Interviewer: The target is a MerR family transcriptional regulator from Aeromicrobium: MADPHEAAEAEPTPGEGLTWGVSAAADQLGVATSTLRTWDRRYDVGPAFRTTGGHRRYSAADIDRVRRMADLIDAGATPESAARVVLDAVPPVE

The starting nanobody, numbered sequentially along its chain, is: QVQLVESGGGLVQPGRSLRLSCAASGYTLSNADVAWYRQAPGKQRELVASIFSGGGTFYADSVKGRFTISRDNGKNTVYLQMNSLKPEDTAVYYCNVWGPNYWGQGTQVTVSS

Predicted complex (target, then binder):
């Protein structure tokens, strides 16, 4: 929790609230950016949105899903099983 | 308004048992993924156990075999049965609904001689 970038680089989206780029999301979650990209690419655990330039934008809900994956792994789950669990969860109701 | 209310915490001696409850109002838990987390003094909040909408469960390695999560849909309540309690189980325990990310206020569990 001592990461100096924890609250950095949030950007609003029209009508949906704040989103974060991969670096800001990684800082907030305490994981490497390469970990977030690998989870997205390998396990489909990543953001629903990308910018026009193709950059990943994590919503608060996306960050929560990734945090759940990290929580499961920290508690003893394998990355593969953690991913299956968080992808089976019903998306947040808006 | 959605509320999650934890109860059942307290001060107990090592080796004893406690049963925590998480009762929901304004939200139906029967098809929800519900988790118990805990936060001990000086530590980060950690996942303890989860019960999923399909009935599956997950337990952290630190509590496996001692804690049991269950759901009573008739009472819209999720329970955490904690047996063989140890001083290292001392923490504030929080109920959380995954997805919408609702949290309760927490209930203190203290295991001490």
């Amino acid at each position: 929790m001592a990461d100096p970038h924890e609250a950095a680089e949030a950007e609003p989206t029209p009508g949906e609230g704040l989103t974060w780029g991969v670096s800001a999301a990684a800082d907030q979650l305490g994981v490497a950016t390469s970990t977030l990209r690998t989870w997205d690419r390998r396990y489909d655990v990543g953001p629903a949105f990308r910018t026009t330039g193709g950059h990943r934008r994590y919503s608060a809900a996306d960050i929560d899903r990734v945090r759940r994956m990290a929580d499961l792994i920290d508690a003893g789950a394998t990355p593969e099983s953690a991913a299956r669990v968080v992808l089976d969860a019903v998306p947040p109701v808006e | 308004q959605v509320q999650l209310v934890e109860s059942g915490g307290g001060l107990v001696q090592p080796g004893r048992s406690l049963r925590l409850s998480c009762a929901a109002s304004g939200y139906t838990l029967s098809n929800a993924d519900v988790a118990w987390y805990r936060q001990a003094p000086g530590k980060q909040r950690e996942l303890v156990a989860s019960i999923f909408s399909g009935g599956g469960t997950f337990y952290a390695d630190s509590v496996k075999g001692r804690f049991t999560i269950s759901r009573d849909n008739g009472k819209n309540t999720v329970y955490l049965q904690m047996n063989s309690l140890k001083p290292e189980d001392t923490a504030v325990y929080y109920c959380n609904v995954w997805g919408p990310n609702y949290w309760g206020q927490g209930t203190q569990v203290t295991v001490s001689s």

Designer: Every structure and binding outcome here comes from prediction, and none from measurement.

Interviewer: Take F58M, in the binder's CDR2. Is the variant predicted to be better, worse or tied?

Designer: Worse. The F58 ring lies against the target's L72, A75 and A77. Methionine keeps only L72, and the pose shifts. A thin, flexible chain probably covers this nonpolar patch less well than a flat ring.

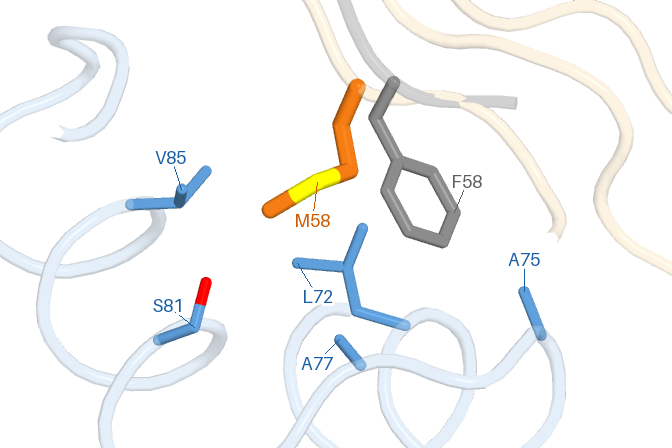
F58M near target L72, A75 and A77, with the old side chain gray, the new one orange and the target's residues blue. Throughout, dashed lines are the polar contacts of just the one model drawn; the text counts only contacts that most of the models share.

Interviewer: Does F58Y, together with G99Y in CDR3, help or harm predicted binding?

Designer: It harms it. The parent's G99 only grazes the target's D64 and P92. The variant adds bulk there and a hydroxyl to ring 58, but it has no reliable pose, so I can't say which matters.

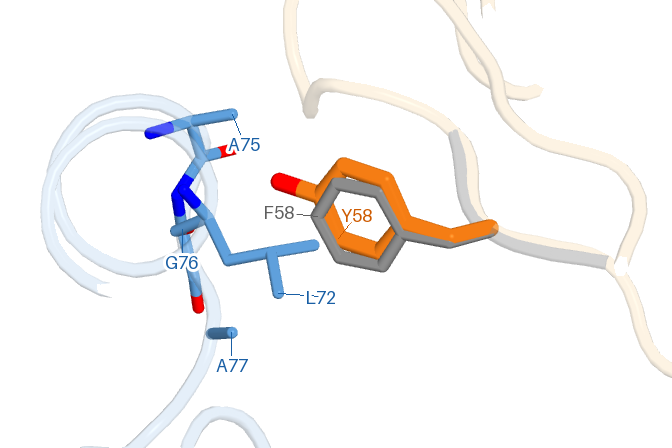
F58Y laid onto the parent's pose, beside target L72, A75, G76 and A77.

Interviewer: Is F58L alone likely to hurt the interaction?

Designer: Yes, it likely does, and its placement on the target is uncertain. Leucine is hydrophobic too, so the patch at the target's L72, A75 and A77 seems to need phenylalanine's shape as well as its greasiness.

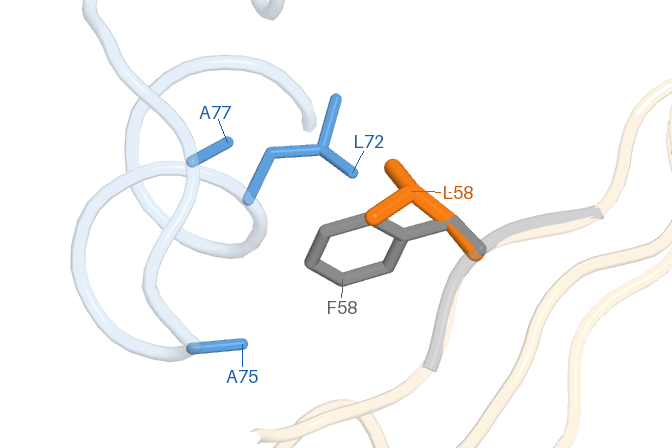
F58L laid onto the parent's pose, beside target L72, A75 and A77.

Interviewer: Is F58W with W98F, in CDR3, an upgrade over the parent?

Designer: No, it's a predicted sideways move. The pose shifts: W58 meets the target's L72 and V85, leaving A75 and A77, while residue 98 keeps V85 but trades R68 and L72 for S81. The binder's D33 and Y37 gain hydrogen bonds to the target backbone, and its R45 reaches target V90. Gains may offset losses, and the parent stays.

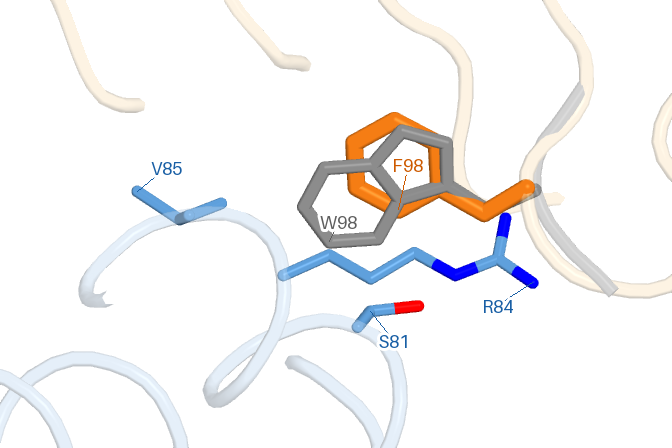
W98F near target S81, R84 and V85, with the old binder laid onto the new pose.

Interviewer: Does D33P, in CDR1, combined with F58Y reduce binding?

Designer: Yes, the predicted reduction is large, with no dependable pose. The parent's D33 only brushes the target's A89 and V90. Proline may strain the binder's backbone, but F58Y is also in an earlier losing pair, so either could be responsible.

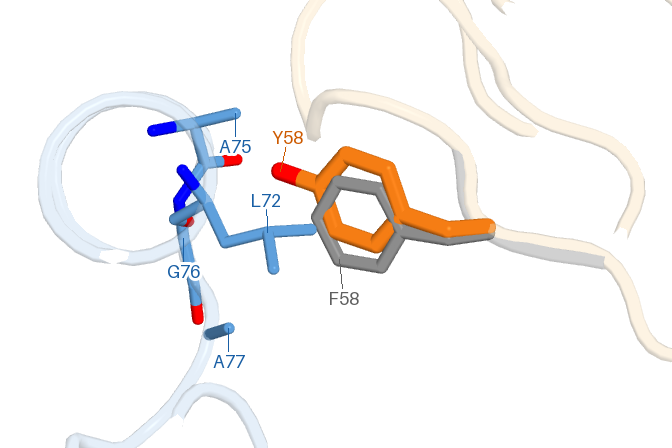
F58Y overlaid on the parent's pose, with target L72, A75, G76 and A77.

Interviewer: What is the predicted consequence of D33T?

Designer: Improvement, so this becomes the parent. T33 makes no steady contact itself, but the pose shifts. The binder's F52 gains target P91 and its F58 gains P92, while its W98 loses V85. Removing a charge beside the target's nonpolar A89 and V90 may let that loop settle closer.

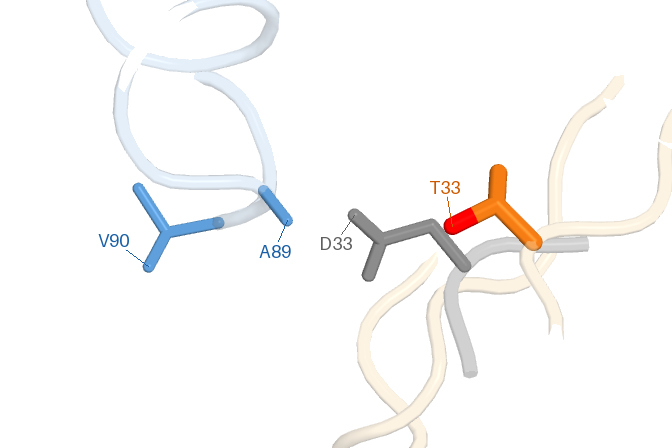
D33T beside target A89 and V90.

Interviewer: How would you tag P100G in CDR3: better, worse or tie?

Designer: Worse, by prediction. Neither residue steadily touches the target, yet the binder's F58 loses target P92. The contacts explain little, though glycine may loosen a loop that proline holds in shape.

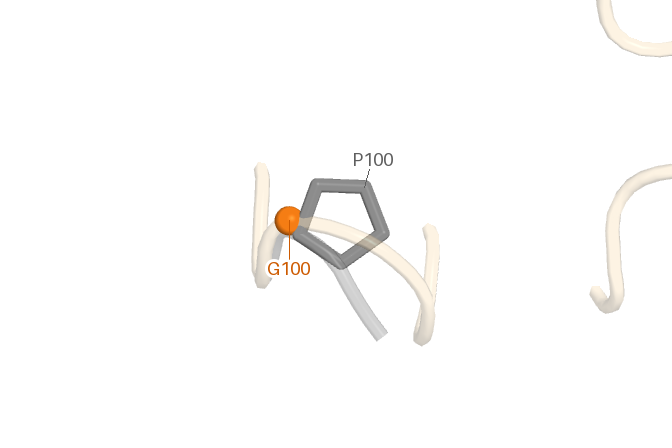
P100G, with no target residue close enough to be drawn.

Interviewer: Plainly, does F58M with V97T in CDR3 help or harm?

Designer: It harms predicted binding. M58 keeps the target's L72 and P92 but loses A75 and A77, echoing methionine alone. Residue 97 only skims target R68 either way. The binder's Y37 and N96 also lose their hydrogen bonds to R68, and its L47 loses A75.

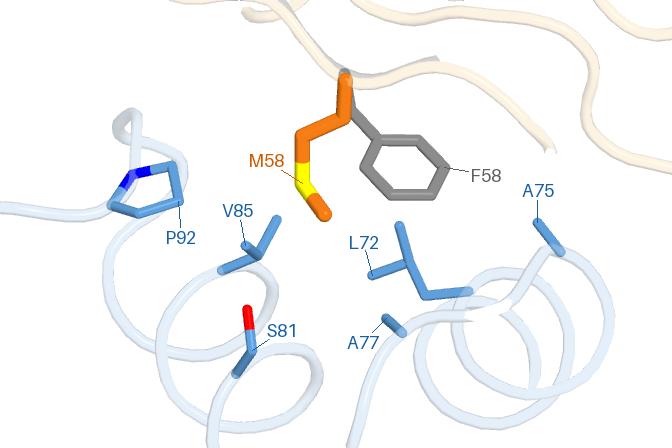
F58M among target L72, A75, A77 and P92.

Interviewer: Would you expect F58W with G99E to hurt?

Designer: Yes, I'd expect so. E99 forms salt bridges with the target's R65 and R68, and W58 keeps the parent's contacts except A77. The binder's F52 and W98 gain contacts too. But its Y37 and N96 lose R68, and its L47 loses A75. The new charge pairs may simply displace existing bonds.

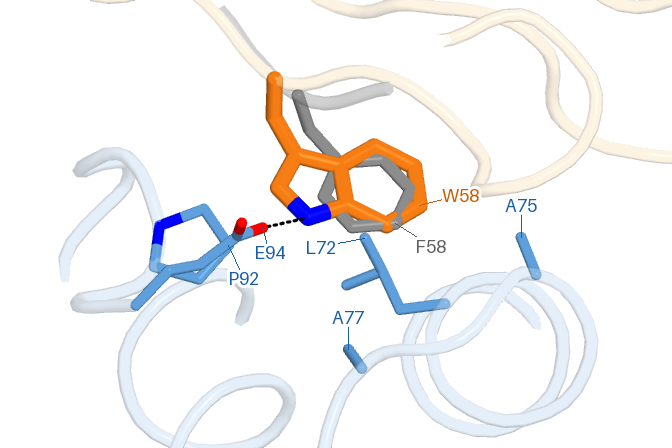
F58W among target L72, A75, A77 and P92.

Interviewer: Is F58I with N96S, in CDR3, an upgrade?

Designer: No, it's a large predicted downgrade. I58 loses the target's A75 and A77. The shorter S96 gives up asparagine's hydrogen bond to target R68, and the binder's Y37 and N101 lose theirs too. Both the nonpolar patch and the polar network weaken, which may explain the size of the drop.

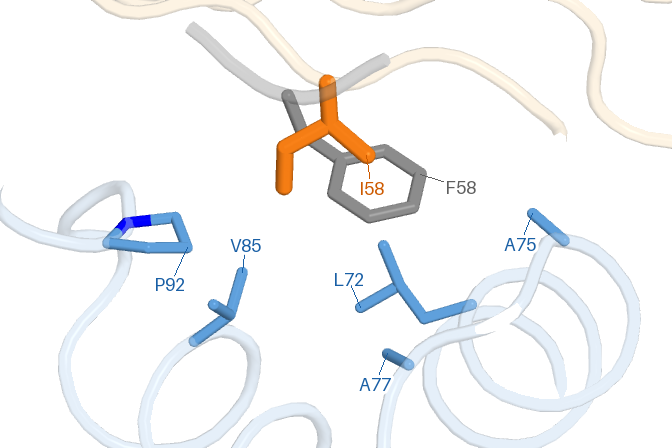
F58I near target L72, A75, A77 and P92.

Interviewer: Does F52Y, in CDR2, reduce binding?

Designer: No, predicted binding holds. Both rings rest against the target's V85, P91 and P92, so the hydroxyl appears tolerated without adding anything. The parent keeps F52.

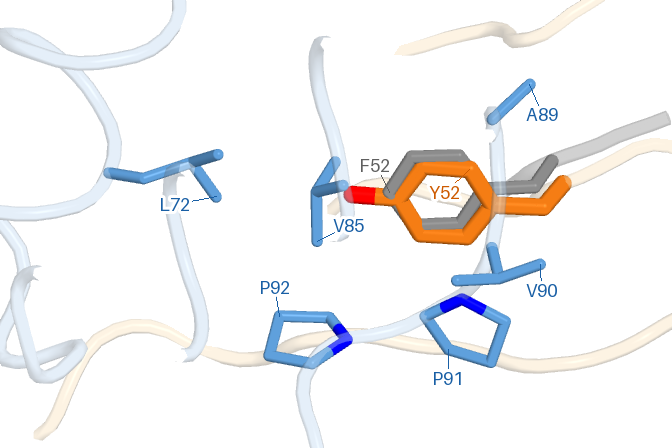
F52Y near target V85, P91 and P92.

Interviewer: What's your prediction for T33W with T57L in CDR2?

Designer: Decline. W33 reaches the target's V85 and A89, while residue 57 loses its faint touch on P91 and P92. The pose shifts, and the binder's F52 and F58 lose the proline contacts they gained with D33T. The bulky tryptophan may push that loop away, though it isn't tested alone.

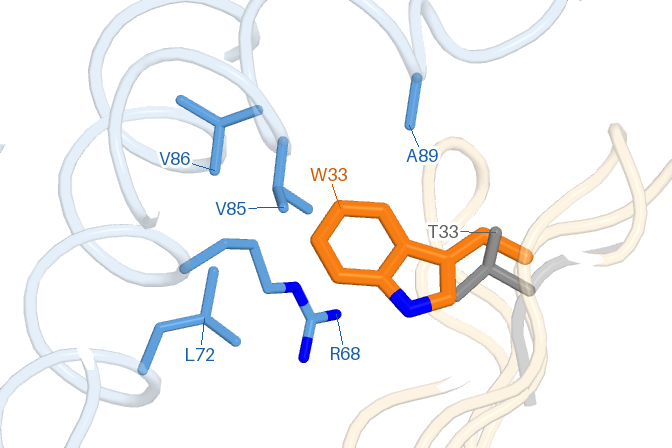
T33W near target L72, V85 and A89.

Interviewer: Better, worse or tie for Y27P in CDR1 with G99V?

Designer: Predicted better, and both changes carry forward. Where glycine only grazed the target's D64 and R68, V99 nestles against A89, V90 and P91. P27 lightly touches target P92 to E94, where tyrosine made no steady contact. In the shifted pose, the binder's T28 meets target V93 and forms a backbone hydrogen bond with it, and its A32 meets P92.

The binder's Y37 loses R68, and its F52 and F58 lose the target's prolines. CDR1 and CDR3 seem to take over holding the target's tail, but I can't divide the credit.

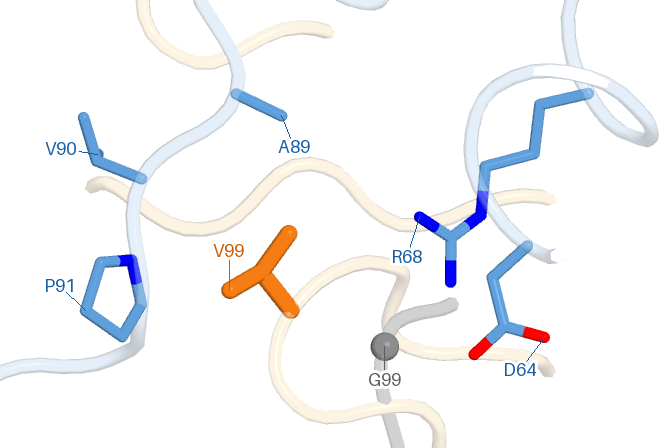
G99V with target R68, A89, V90 and P91.

Interviewer: Does reverting with P27Y, while making V99I, help or harm?

Designer: It harms, in the prediction. I99 keeps only the target's V90, and the binder's T28 and A32 lose V93 and P92. Its N96 and N101 gain hydrogen bonds to R68, evidently not enough. This fits the idea that proline shapes CDR1 for the tail, though two residues change.

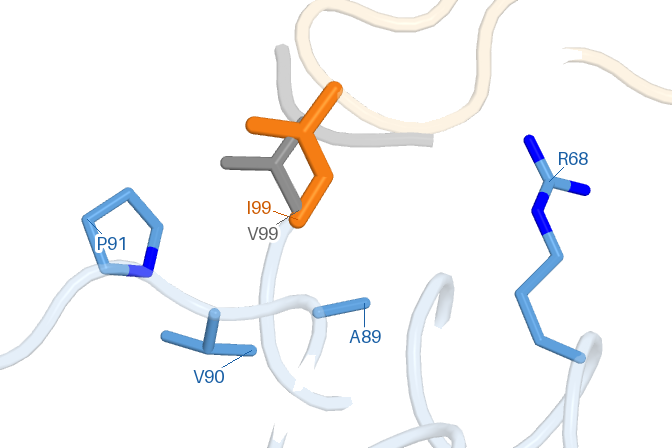
V99I near target A89, V90 and P91.

Interviewer: Is T33E with V99I likely to hurt?

Designer: Yes, it likely hurts. E33 forms a salt bridge with the target's R68, while residue 99 moves from A89, V90 and P91 to P92. The binder's Y37 and W98 gain contacts, but its T28 loses V93 and its F58 loses G76. Again, a new salt bridge doesn't seem to cover losses elsewhere.

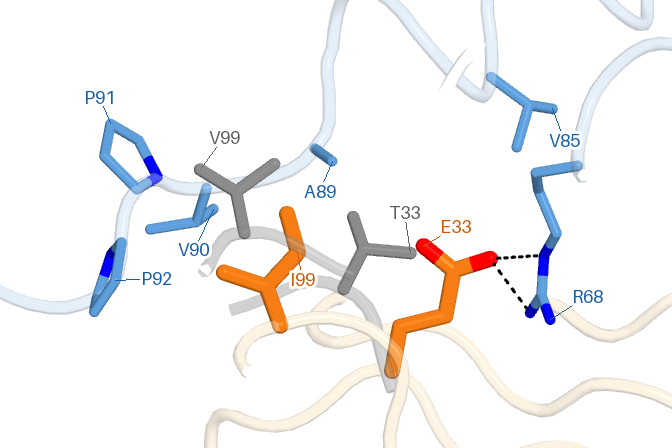
V99I and T33E with target R68, A89, V90, P91 and P92.

Interviewer: Is P27K with F58R an upgrade?

Designer: No, it's a steep predicted downgrade, without a trustworthy pose. The parent's F58 covers the target's L72, A75, G76 and A77, which offer arginine no opposite charge, and lysine removes CDR1's rigid proline. Either could be costly.

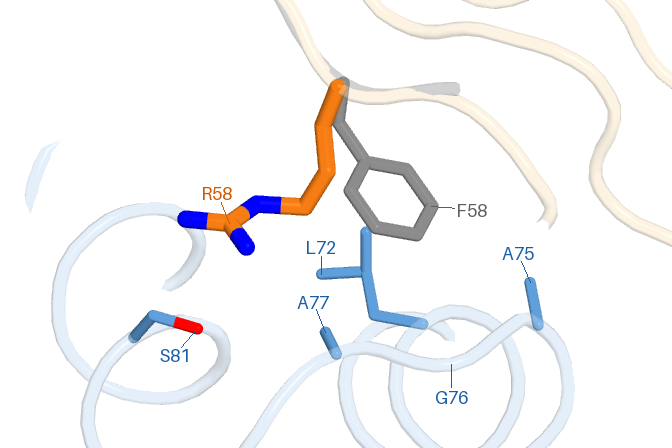
F58R laid onto the parent's pose, beside target L72, A75, G76 and A77.

Interviewer: Does N101R, in CDR3, reduce binding?

Designer: Yes, it reduces predicted binding. Asparagine hydrogen-bonds to the target's D64, and arginine makes that a salt bridge. However, the binder's W98 loses a backbone hydrogen bond with target R68, and its T28 no longer nestles against V93. A long, positive side chain may fit poorly so near R68.

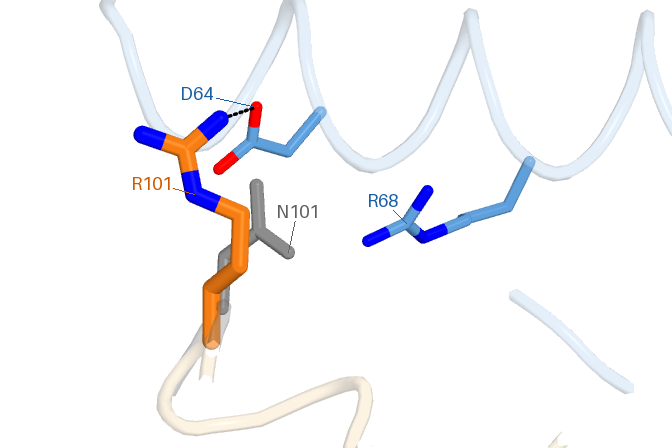
N101R beside target D64 and R68.

Interviewer: A verdict on S53N, in CDR2, with V99I?

Designer: Improvement, as predicted, and both changes are kept. Serine only brushes the target's D88 to V90, whereas the longer N53 hydrogen-bonds to the D88 backbone and leans on V90. I99 holds A89 and P91. The binder's S30 replaces T28 in packing against V93, its A32 gains P91, and its W98 gains A89. V99I also appears in losing pairs, so N53 is a plausible contributor, but it is never isolated.

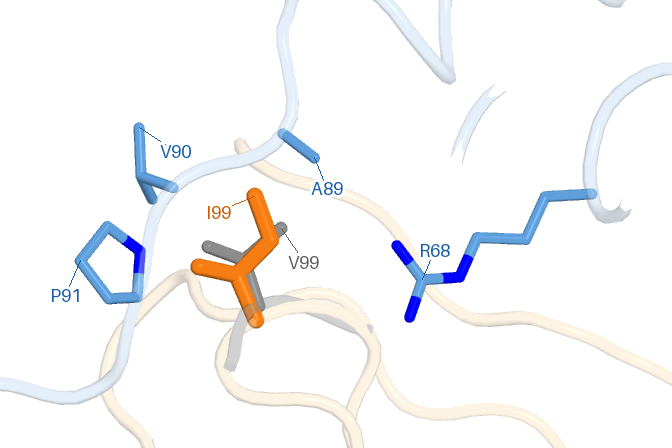
V99I with target R68, A89, V90 and P91.

Interviewer: Which design is best overall?

Designer: That one, carrying Y27P, D33T, S53N and G99I relative to the start. It is predicted to bind far better, with a confidently modelled interface. Its sequence is: QVQLVESGGGLVQPGRSLRLSCAASGPTLSNATVAWYRQAPGKQRELVASIFNGGGTFYADSVKGRFTISRDNGKNTVYLQMNSLKPEDTAVYYCNVWIPNYWGQGTQVTVSS

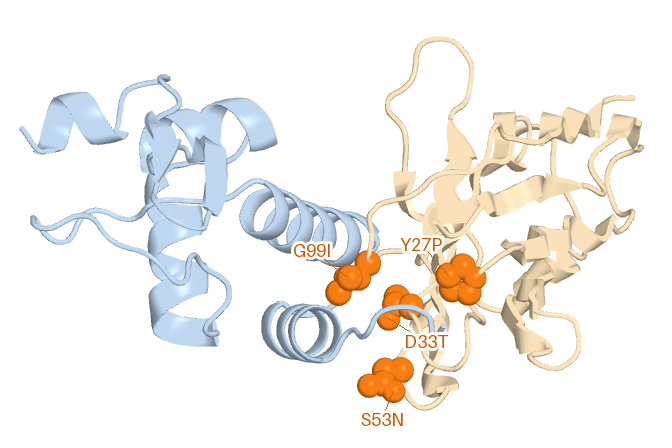
The whole final complex, with the target pale blue, the binder pale orange and side chains that differ from the start as orange spheres.

Interviewer: What does this target want from a binder?

Designer: The predictions favor nonpolar cover for its helical face. The binder's F58 spans target L72 and A75 to A77, supported by L47, while W98 lies across R68, L72, V85, V86 and A89. No variant replacing F58 comes out ahead. Binder position 52 accepts phenylalanine or tyrosine against target V85.

They also favor holding the target's tail, from D88 to V93. The best combination has a branched hydrophobic residue at binder position 99, asparagine at 53, and proline at 27, with T28 bonding to the target backbone. Away from steady contact, a small neutral threonine at 33 and proline at 100 are preferred.

Neutral hydrogen bonders suit the target's charged residues: binder Y37 for D71, and N101 for D64 and R68. Binder D61 adds a backbone bond to target A75. The predictions argue against aliphatic or charged replacements at 58, and against adding salt bridges at the expense of existing contacts, since variants with E33, E99 or R101 all form them and still fall behind.